Engineer: Which surface of the target does the binder cover?

Analyst: A mostly helical face of a bacterial restriction endonuclease, with nonpolar patches among charged side chains. Two binder helices lie against it. Every structure and every effect on binding here is computed, not measured.

Engineer: The target sequence is: MPSEINQFGWVILDVPEGAERLAIQIRQERDKMYGNIYAERETDERWVGDLGEIVFKSFLKDRKVPKTQFEWIQEDAAGRADFIMMDSSKLDVKTVKRKVPVRSDYTAQITAQHIEEDVEHYFFMSYQNNEKKMTLIGGISKAEFKKHAIYYGEGAQVHNNYTIRAGHEIYNINVTKLIPPDRWLEQFTK

The starting binder is: QPRFFDDIVEDVAEDLEEEMRRLMEESRRARRRGGNGSETRRIARRLIILARLLEFIKNNFPRVQ

Predicted starting complex, target first:
């Protein structure tokens, strides 16, 4: 699959329609199995996270990482990591939908409830649904994320049009604090 | 069986088949150990999801001839 790398080391991939259709179907089957699973807002497009996992796996294959060196956790269980890397560390892949390309002044975020999950690393991605492009921004250890992240609690104003509601508290970090994908991946392949 | 035309679709199908085989073996081991009902139900639910996804892929994506 053709890809490009920009000046920040971000990997930009064209997302084929098949990957998007698979992500949507995966989400639908998981929701059916759990019956009347409380639905997140339909505008959240929960399948975007499933797409991010598929694309991240494709990135590893494109970088010649053997399937025997990582595990994709396909079980829908709260608190489970998305991947286990070759050093046995646990990874969550975080994908956010955007209408525009991610820029260097943007932030990546982890919810306060999610920060307590048993993972050692985060990898951040941005999906432009209108352009069918996924930008792989990079990764960071949870420990390093916590050192640099800014916490926004209930009632905190993140910017003029964004005030945190109860139960939606977040940790934010500038995307330039992330280690770009190929450099990030080196910690696991050597 | 002919492989799927889209490499991503093929890769996902292969991963789902491998996971299904792994879970079938885990189910057999659990029954030999006298496993509890909740673990058996978890495995069964996962297998149903995998089977439905593989059927969807088979029916909706083109294959290389």
């Amino acid at each position: 699959m053709p890809s490009e790398i920009n000046q920040f080391g971000w990997v930009i991939l064209d997302v084929p329609e098949g990957a998007e259709r698979l992500a949507i179907q995966i989400r639908q089957e998981r929701d059916k199995m759990y019956g009347n699973i409380y639905a997140e807002r339909e505008t959240d497009e929960r399948w975007v996270g499933d797409l991010g996992e598929i694309v991240f796996k494709s990135f590893l294959k494109d970088r010649k990482v053997p399937k025997t060196q990582f595990e994709w956790i396909q079980e829908d269980a709260a608190g489970r990591a998305d991947f286990i890397m070759m050093d046995s560390s646990k990874l969550d892949v975080k994908t956010v939908k955007r209408k525009v390309p991610v820029r260097s002044d943007y932030t990546a975020q982890i919810t306060a409830q999610h920060i307590e999950e048993d993972v050692e690393h985060y990898f951040f991605m941005s999906y432009q649904n209108n352009e069918k492009k996924m930008t792989l921004i990079g990764g960071i250890s949870k420990a390093e994320f916590k050192k640099h992240a800014i916490y926004y609690g209930e009632g905190a104003q993140v910017h003029n049009n964004y005030t945190i509601r109860a139960g939606h508290e977040i940790y934010n970090i500038n995307v330039t604090k992330l280690i770009p994908p190929d450099r990030w991946l080196e910690q696991f392949t050597k | 069986q002919p492989r799927f035309f889209d490499d991503i679709v093929e890769d996902v199908a292969e991963d789902l088949e491998e996971e299904m085989r792994r879970l079938m073996e885990e189910s057999r081991r659990a029954r030999r150990r006298g496993g509890n009902g909740s673990e058996t139900r978890r495995i069964a639910r996962r297998l149903i999801i995998l089977a439905r996804l593989l059927e969807f892929i088979k029916n909706n994506f083109p294959r290389v001839q």

The best design so far is the parent for each round. What happens with p.Arg46Tyr and p.Leu53Phe together?

Analyst: In the binder's second helix, Arg46 touches the target's Glu75, and Leu53 rests against its Gln25, Ile26 and Glu29. The pair scores far below the parent. No reliable pose emerges, so crowding by the rings is only a guess, and neither substitution can be singled out.

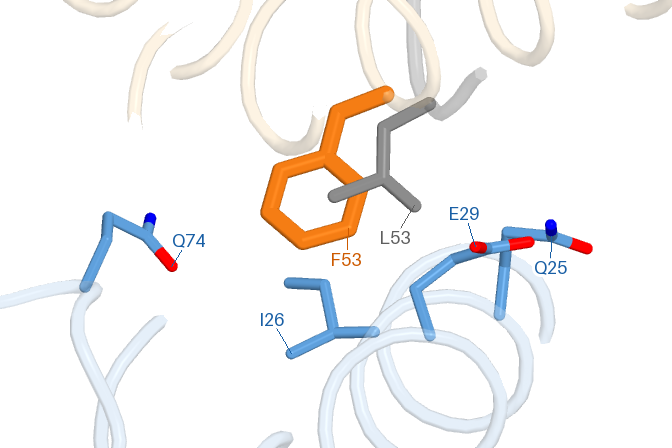
Binder p.Leu53Phe near the target's Gln25, Ile26, Glu29 and Gln74, with the old side chain gray, the new one orange and target residues blue. Dashes in these pictures mark polar contacts in a single prediction; the text follows the consensus of the predictions, so the two can differ.

Engineer: And p.Val9Thr, in the first helix?

Analyst: Val9 sits against the target's Gly18 and Leu22. Threonine ranks worse. It only grazes those residues and Ala19. The two side chains are similar in size, so the likely problem is a hydroxyl on a nonpolar patch.

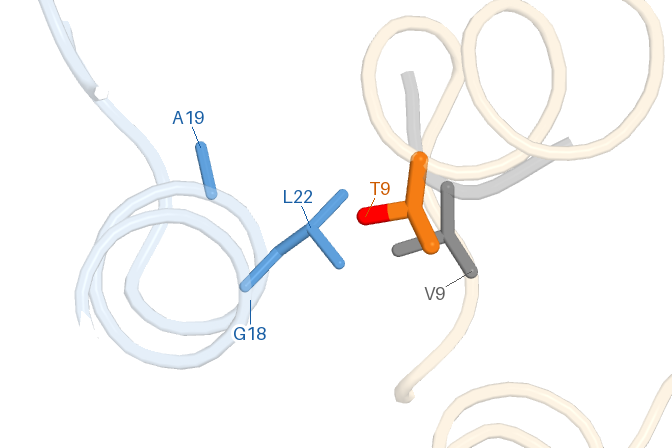
Binder p.Val9Thr beside the target's Gly18, Ala19 and Leu22.

Engineer: What about p.Asn60Asp?

Analyst: Asn60, ending the second helix, hydrogen-bonds through its backbone to the target's Arg21. The prediction is essentially unchanged. Aspartate keeps that bond, which presumably depends little on the side chain.

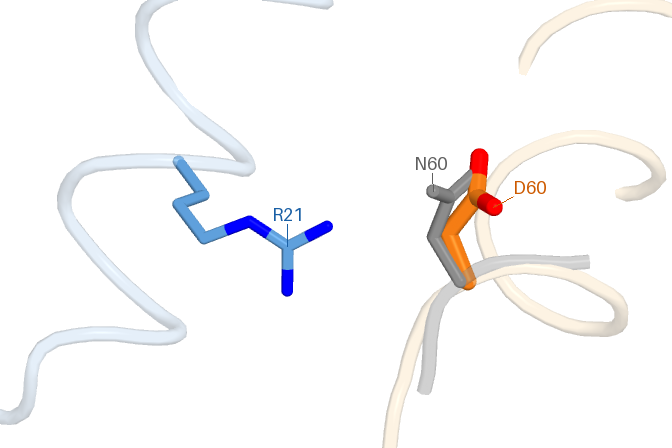
Binder p.Asn60Asp with the target's Arg21.

Engineer: How does p.Phe56Trp fare?

Analyst: Phe56, one turn earlier, leans on the target's Gln25. The substitution is predicted to stabilize the complex, and this design becomes the parent. Tryptophan reaches the target's Arg21 and Leu22 too, and hydrogen-bonds to Gln25. A broader ring with a hydrogen-bond donor probably outweighs the loss of binder Asn60's backbone bond.

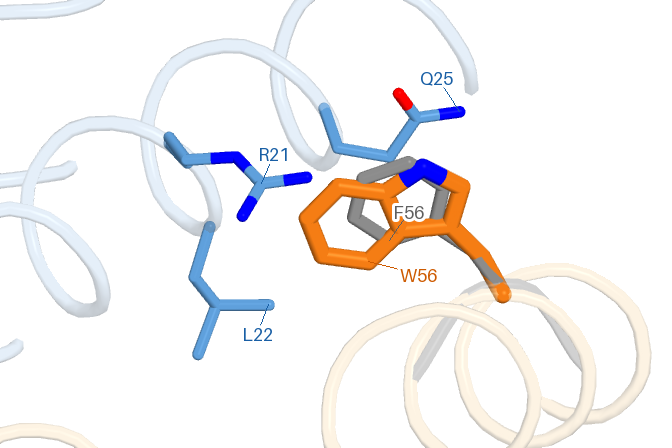
Binder p.Phe56Trp with the target's Arg21, Leu22 and Gln25.

Engineer: Now p.Asp11Ser with p.Arg42Lys?

Analyst: Asp11, in the first helix, forms a salt bridge with the target's Lys61, and Arg42, in the second, forms one with its Glu75. The pair comes out behind in the prediction. Ser11 hydrogen-bonds to the target's Lys57, Lys42 holds no lasting contact, and binder Glu14 loses its bridge to target Lys67. Lost charge pairing is a plausible cause, though the two effects cannot be separated.

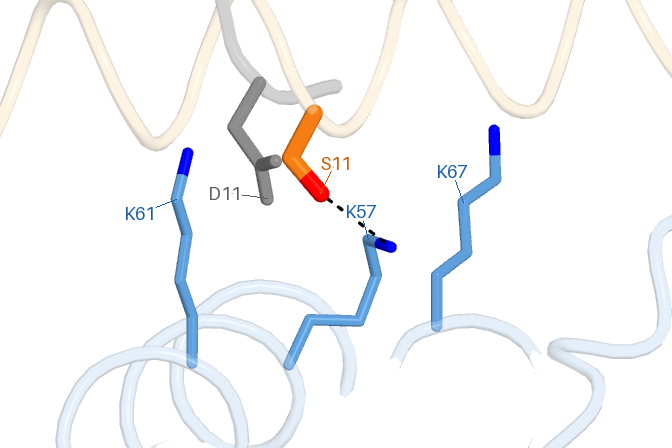
Binder p.Asp11Ser near the target's Lys57, Lys61 and Lys67.

Engineer: What does p.Phe61Asn do?

Analyst: Binder Phe61, just past the second helix, touches the target's Gly18. The variant ranks level with the parent, which stays. Asparagine makes no persistent contact, suggesting that the ring contributes little here.

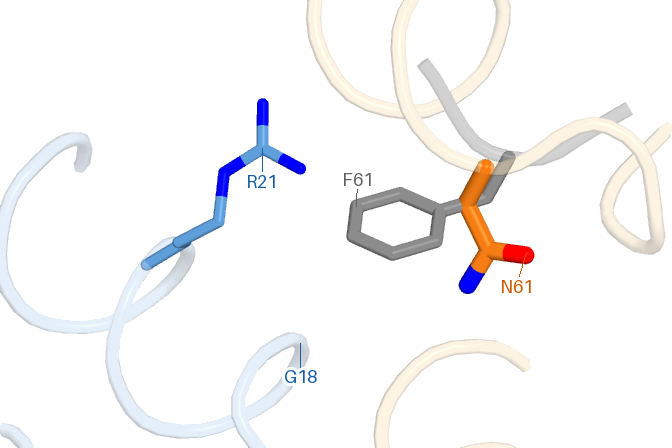
Binder p.Phe61Asn near the target's Gly18 and Arg21.

Engineer: And p.Phe4Leu, at the other end?

Analyst: Phe4, in the binder's opening loop, has no stable target contact. Leucine scores about the same and is not kept. It reaches the target's Met1 and Asp62, while binder Val12 loses touch with target Ile54, so gain and loss may cancel.

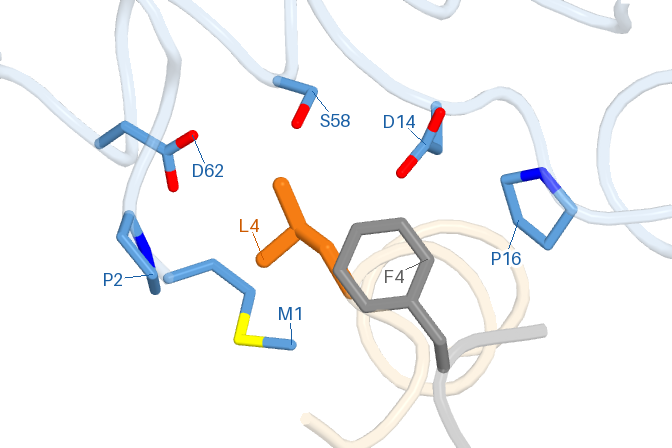
Binder p.Phe4Leu with the target's Met1, Pro2, Asp14, Pro16, Ser58 and Asp62.

Engineer: What if p.Phe4Lys comes with p.Arg52Lys?

Analyst: Phe4 again has no regular partner, while Arg52, in the second helix, lies against the target's Glu29. Together they are predicted to destabilize the complex greatly. Lys4 brushes the target's Pro2 and Asp14, and Lys52 still meets Glu29. Elsewhere, binder Val12 loses target Ile54, and binder Arg42 loses its bridge to Glu75. Those losses may contribute, but the contacts do not reveal which substitution is responsible.

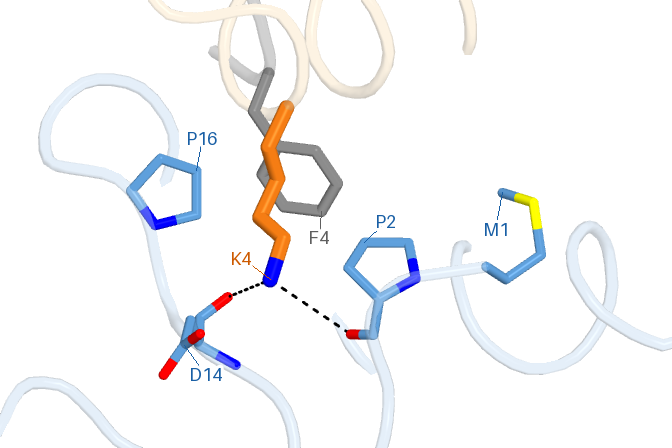
Binder p.Phe4Lys near the target's Met1, Pro2, Asp14 and Pro16.

Engineer: How about p.Ile49Tyr?

Analyst: Ile49, midway along the second helix, touches the target's Met33 and Tyr34. There is no clear change in rank, so isoleucine stays. Tyrosine meets the target's Glu29 and Arg30 instead, and binder Leu53 loses contact with Glu29. It appears to trade contacts without a net gain.

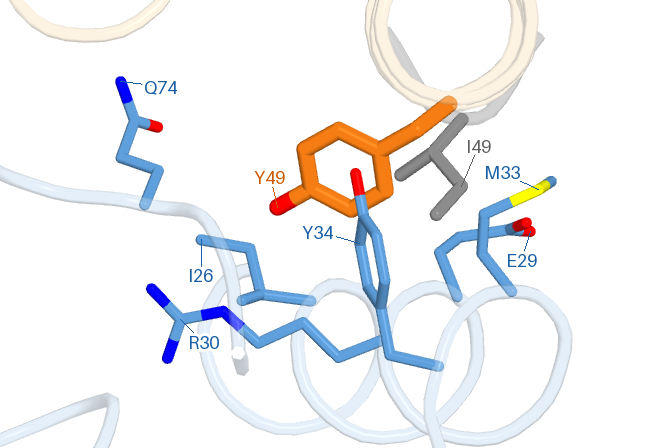
Binder p.Ile49Tyr among the target's Ile26, Glu29, Arg30, Met33, Tyr34 and Gln74.

Engineer: And p.Ile49Val together with p.Phe61Met?

Analyst: The parent's Ile49 rests on the target's Met33 and Tyr34, and its Phe61 on Gly18. This pair comes out ahead in the prediction, and both are carried forward. Val49 keeps Met33, binder Arg45 picks up Tyr34, and Met61 touches both Gly18 and Arg21 on the target. A smaller branch and a flexible chain may settle more easily, but neither earns the credit alone.

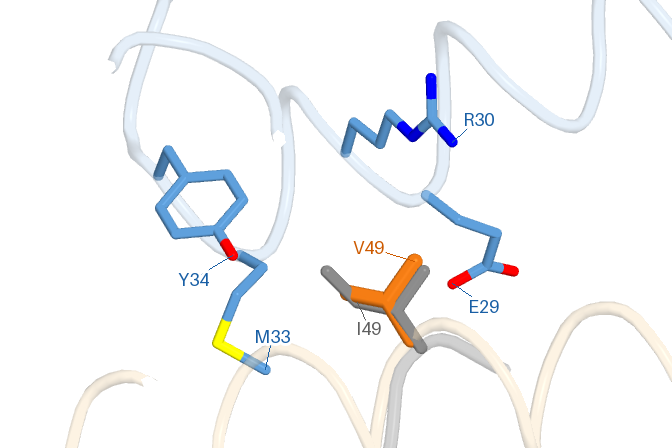
Binder p.Ile49Val with the target's Glu29, Arg30, Met33 and Tyr34.

Engineer: What about p.Phe5Lys?

Analyst: Phe5, in the opening loop, has no sustained contact with the target. Lysine scores above the parent and is retained. It has no sustained contact either, so the contacts do not explain the gain. Lysine may simply suit an exposed position better.

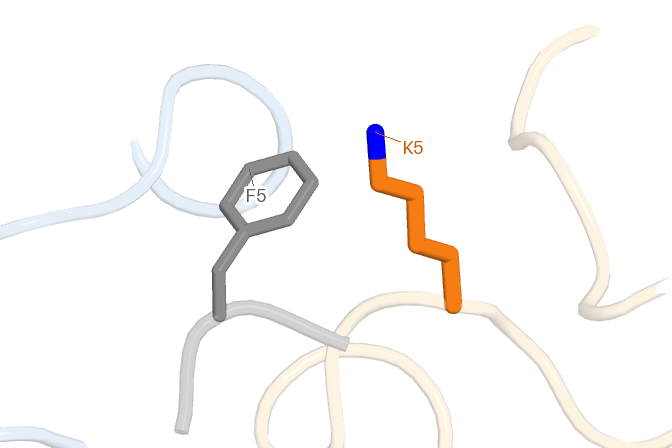
Binder p.Phe5Lys, with the old binder laid onto the new pose and no target residue close enough to draw.

Engineer: And p.Arg46Gln?

Analyst: In this parent, Arg46 lies against the target's Glu75 and forms a salt bridge with it. The score holds about steady, and the parent stands. Glutamine keeps the contact without the charge, so that bridge seems dispensable, perhaps because binder Arg42 also pairs with Glu75.

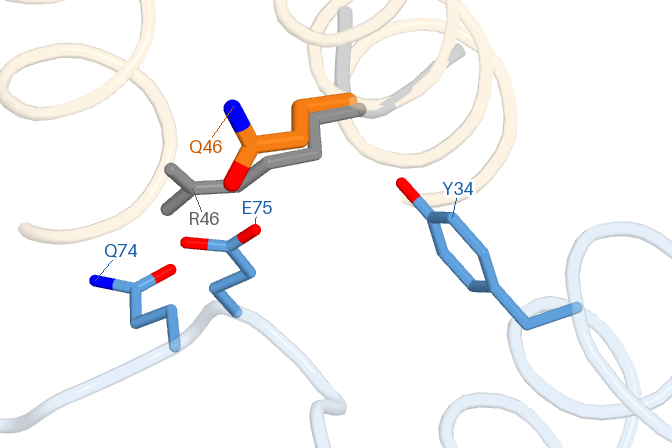
Binder p.Arg46Gln near the target's Tyr34, Gln74 and Glu75.

Engineer: What happens with p.Val9Trp?

Analyst: Val9 now touches the target's Gly18. The variant ranks far worse. Tryptophan still meets Gly18, but the pose shifts. Binder Ile8 loses the target's Val55 and Ser58, and like charges approach: binder Glu19 nears target Glu71, and binder Arg42 nears target Arg80. The ring probably cannot fit without displacing the helix.

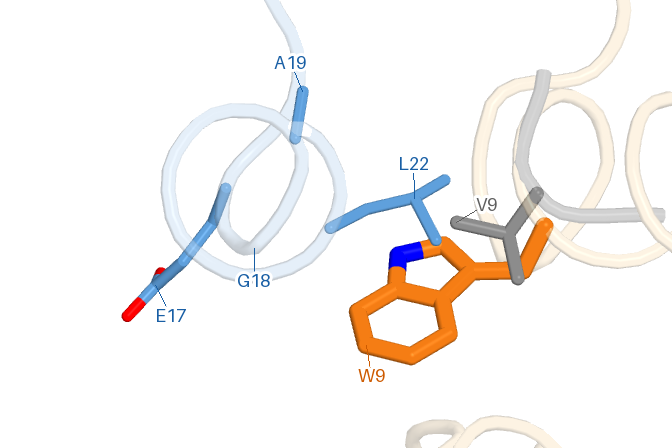
Binder p.Val9Trp with the target's Glu17, Gly18, Ala19 and Leu22.

Engineer: And p.Ile8Val with p.Val9Tyr?

Analyst: Ile8 nestles among the target's Met1, Ala19, Ile54, Val55 and Ser58, while Val9 meets Gly18. The combination scores below the parent. Val8 retains only Met1, and Tyr9 touches Gly18 and hydrogen-bonds to its backbone. Shortening residue 8, enlarging residue 9 or both could account for the lost packing.

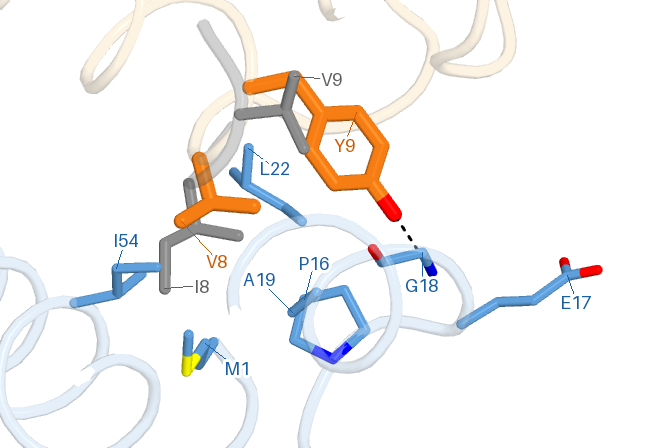
Binder p.Ile8Val and p.Val9Tyr with the target's Met1, Pro16, Glu17, Gly18, Ala19, Leu22 and Ile54.

Engineer: How does p.Leu50Ile do?

Analyst: Leu50, in the second helix, only skims the target's Gln74. The two designs rank about equally, so leucine remains. Isoleucine has no consistent contact, and binder Arg46 meets Gln74 while giving up its bridge to Glu75. Position 50 looks peripheral.

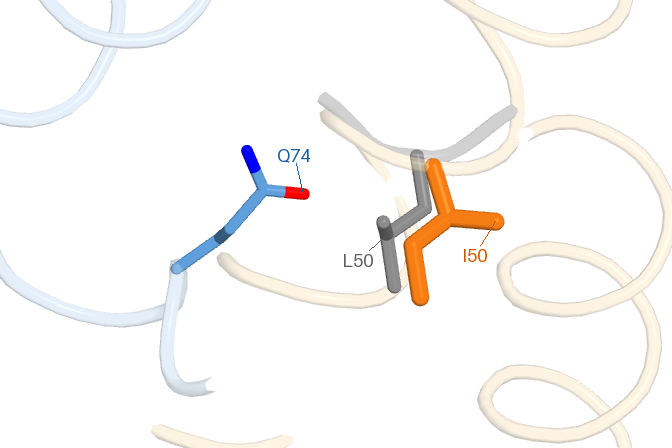
Binder p.Leu50Ile near the target's Gln74.

Engineer: What about p.Arg45His?

Analyst: Arg45 lies across the target's Met33 and Tyr34. Histidine leaves the prediction much as it is and is not adopted. It keeps both contacts, suggesting that coverage matters more here than a full positive charge.

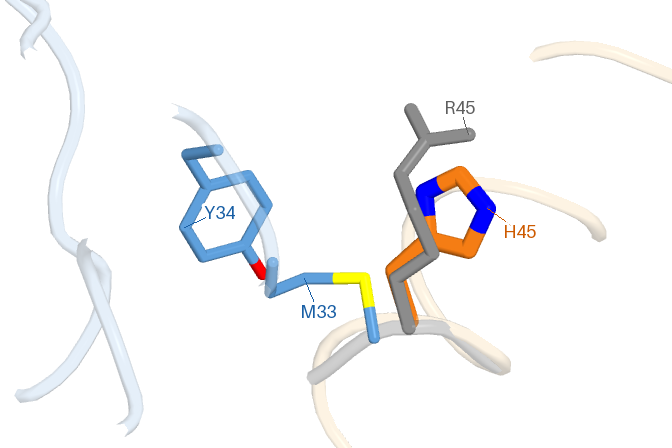
Binder p.Arg45His with the target's Met33 and Tyr34.

Engineer: Which design is best overall?

Analyst: The one combining p.Phe5Lys, p.Ile49Val, p.Phe56Trp and p.Phe61Met. It ranks far better than the start, and its interface is predicted with confidence. Its sequence is: QPRFKDDIVEDVAEDLEEEMRRLMEESRRARRRGGNGSETRRIARRLIVLARLLEWIKNNMPRVQ

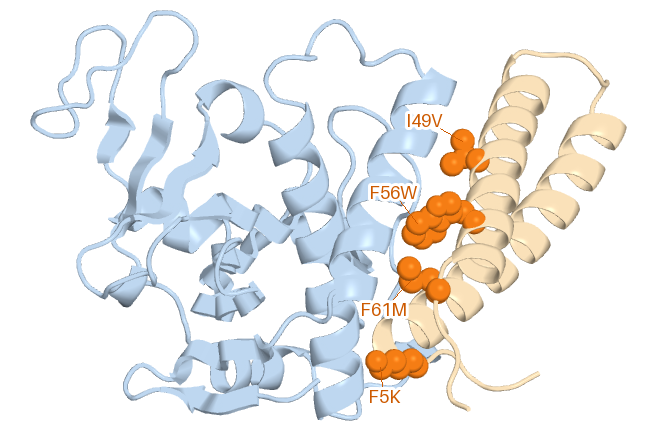
The whole final complex, with the target pale blue, the binder pale orange and side chains that differ from the start as orange spheres.

Engineer: So what does this target want from a binder?

Analyst: On the first helix, the predictions favor nonpolar side chains: Ile8 and Val12 against the patch around the target's Ile54, and a small Val9 against its Gly18. Beside them, the binder's acidic Asp11, Asp15 and Glu18 pair with the target's Lys57, Lys61 and Lys67.

On the second helix, they favor tryptophan at 56, spanning the target's Arg21, Leu22 and Gln25. Aliphatic Val49, Leu53 and Ile57 cover the same target helix, and binder Arg42 and Arg52 meet the target's Glu75 and Glu29. In the loops, lysine is favored at 5, while methionine at 61 gains only in company with Val49. Binder positions 45, 46, 50 and 60 each tolerate a replacement.

The predictions argue against a polar or bulky residue at 9. They also disfavor rings at both 46 and 53, lysines at both 4 and 52, and Ser11 with Lys42, although those warnings apply only to the pairs.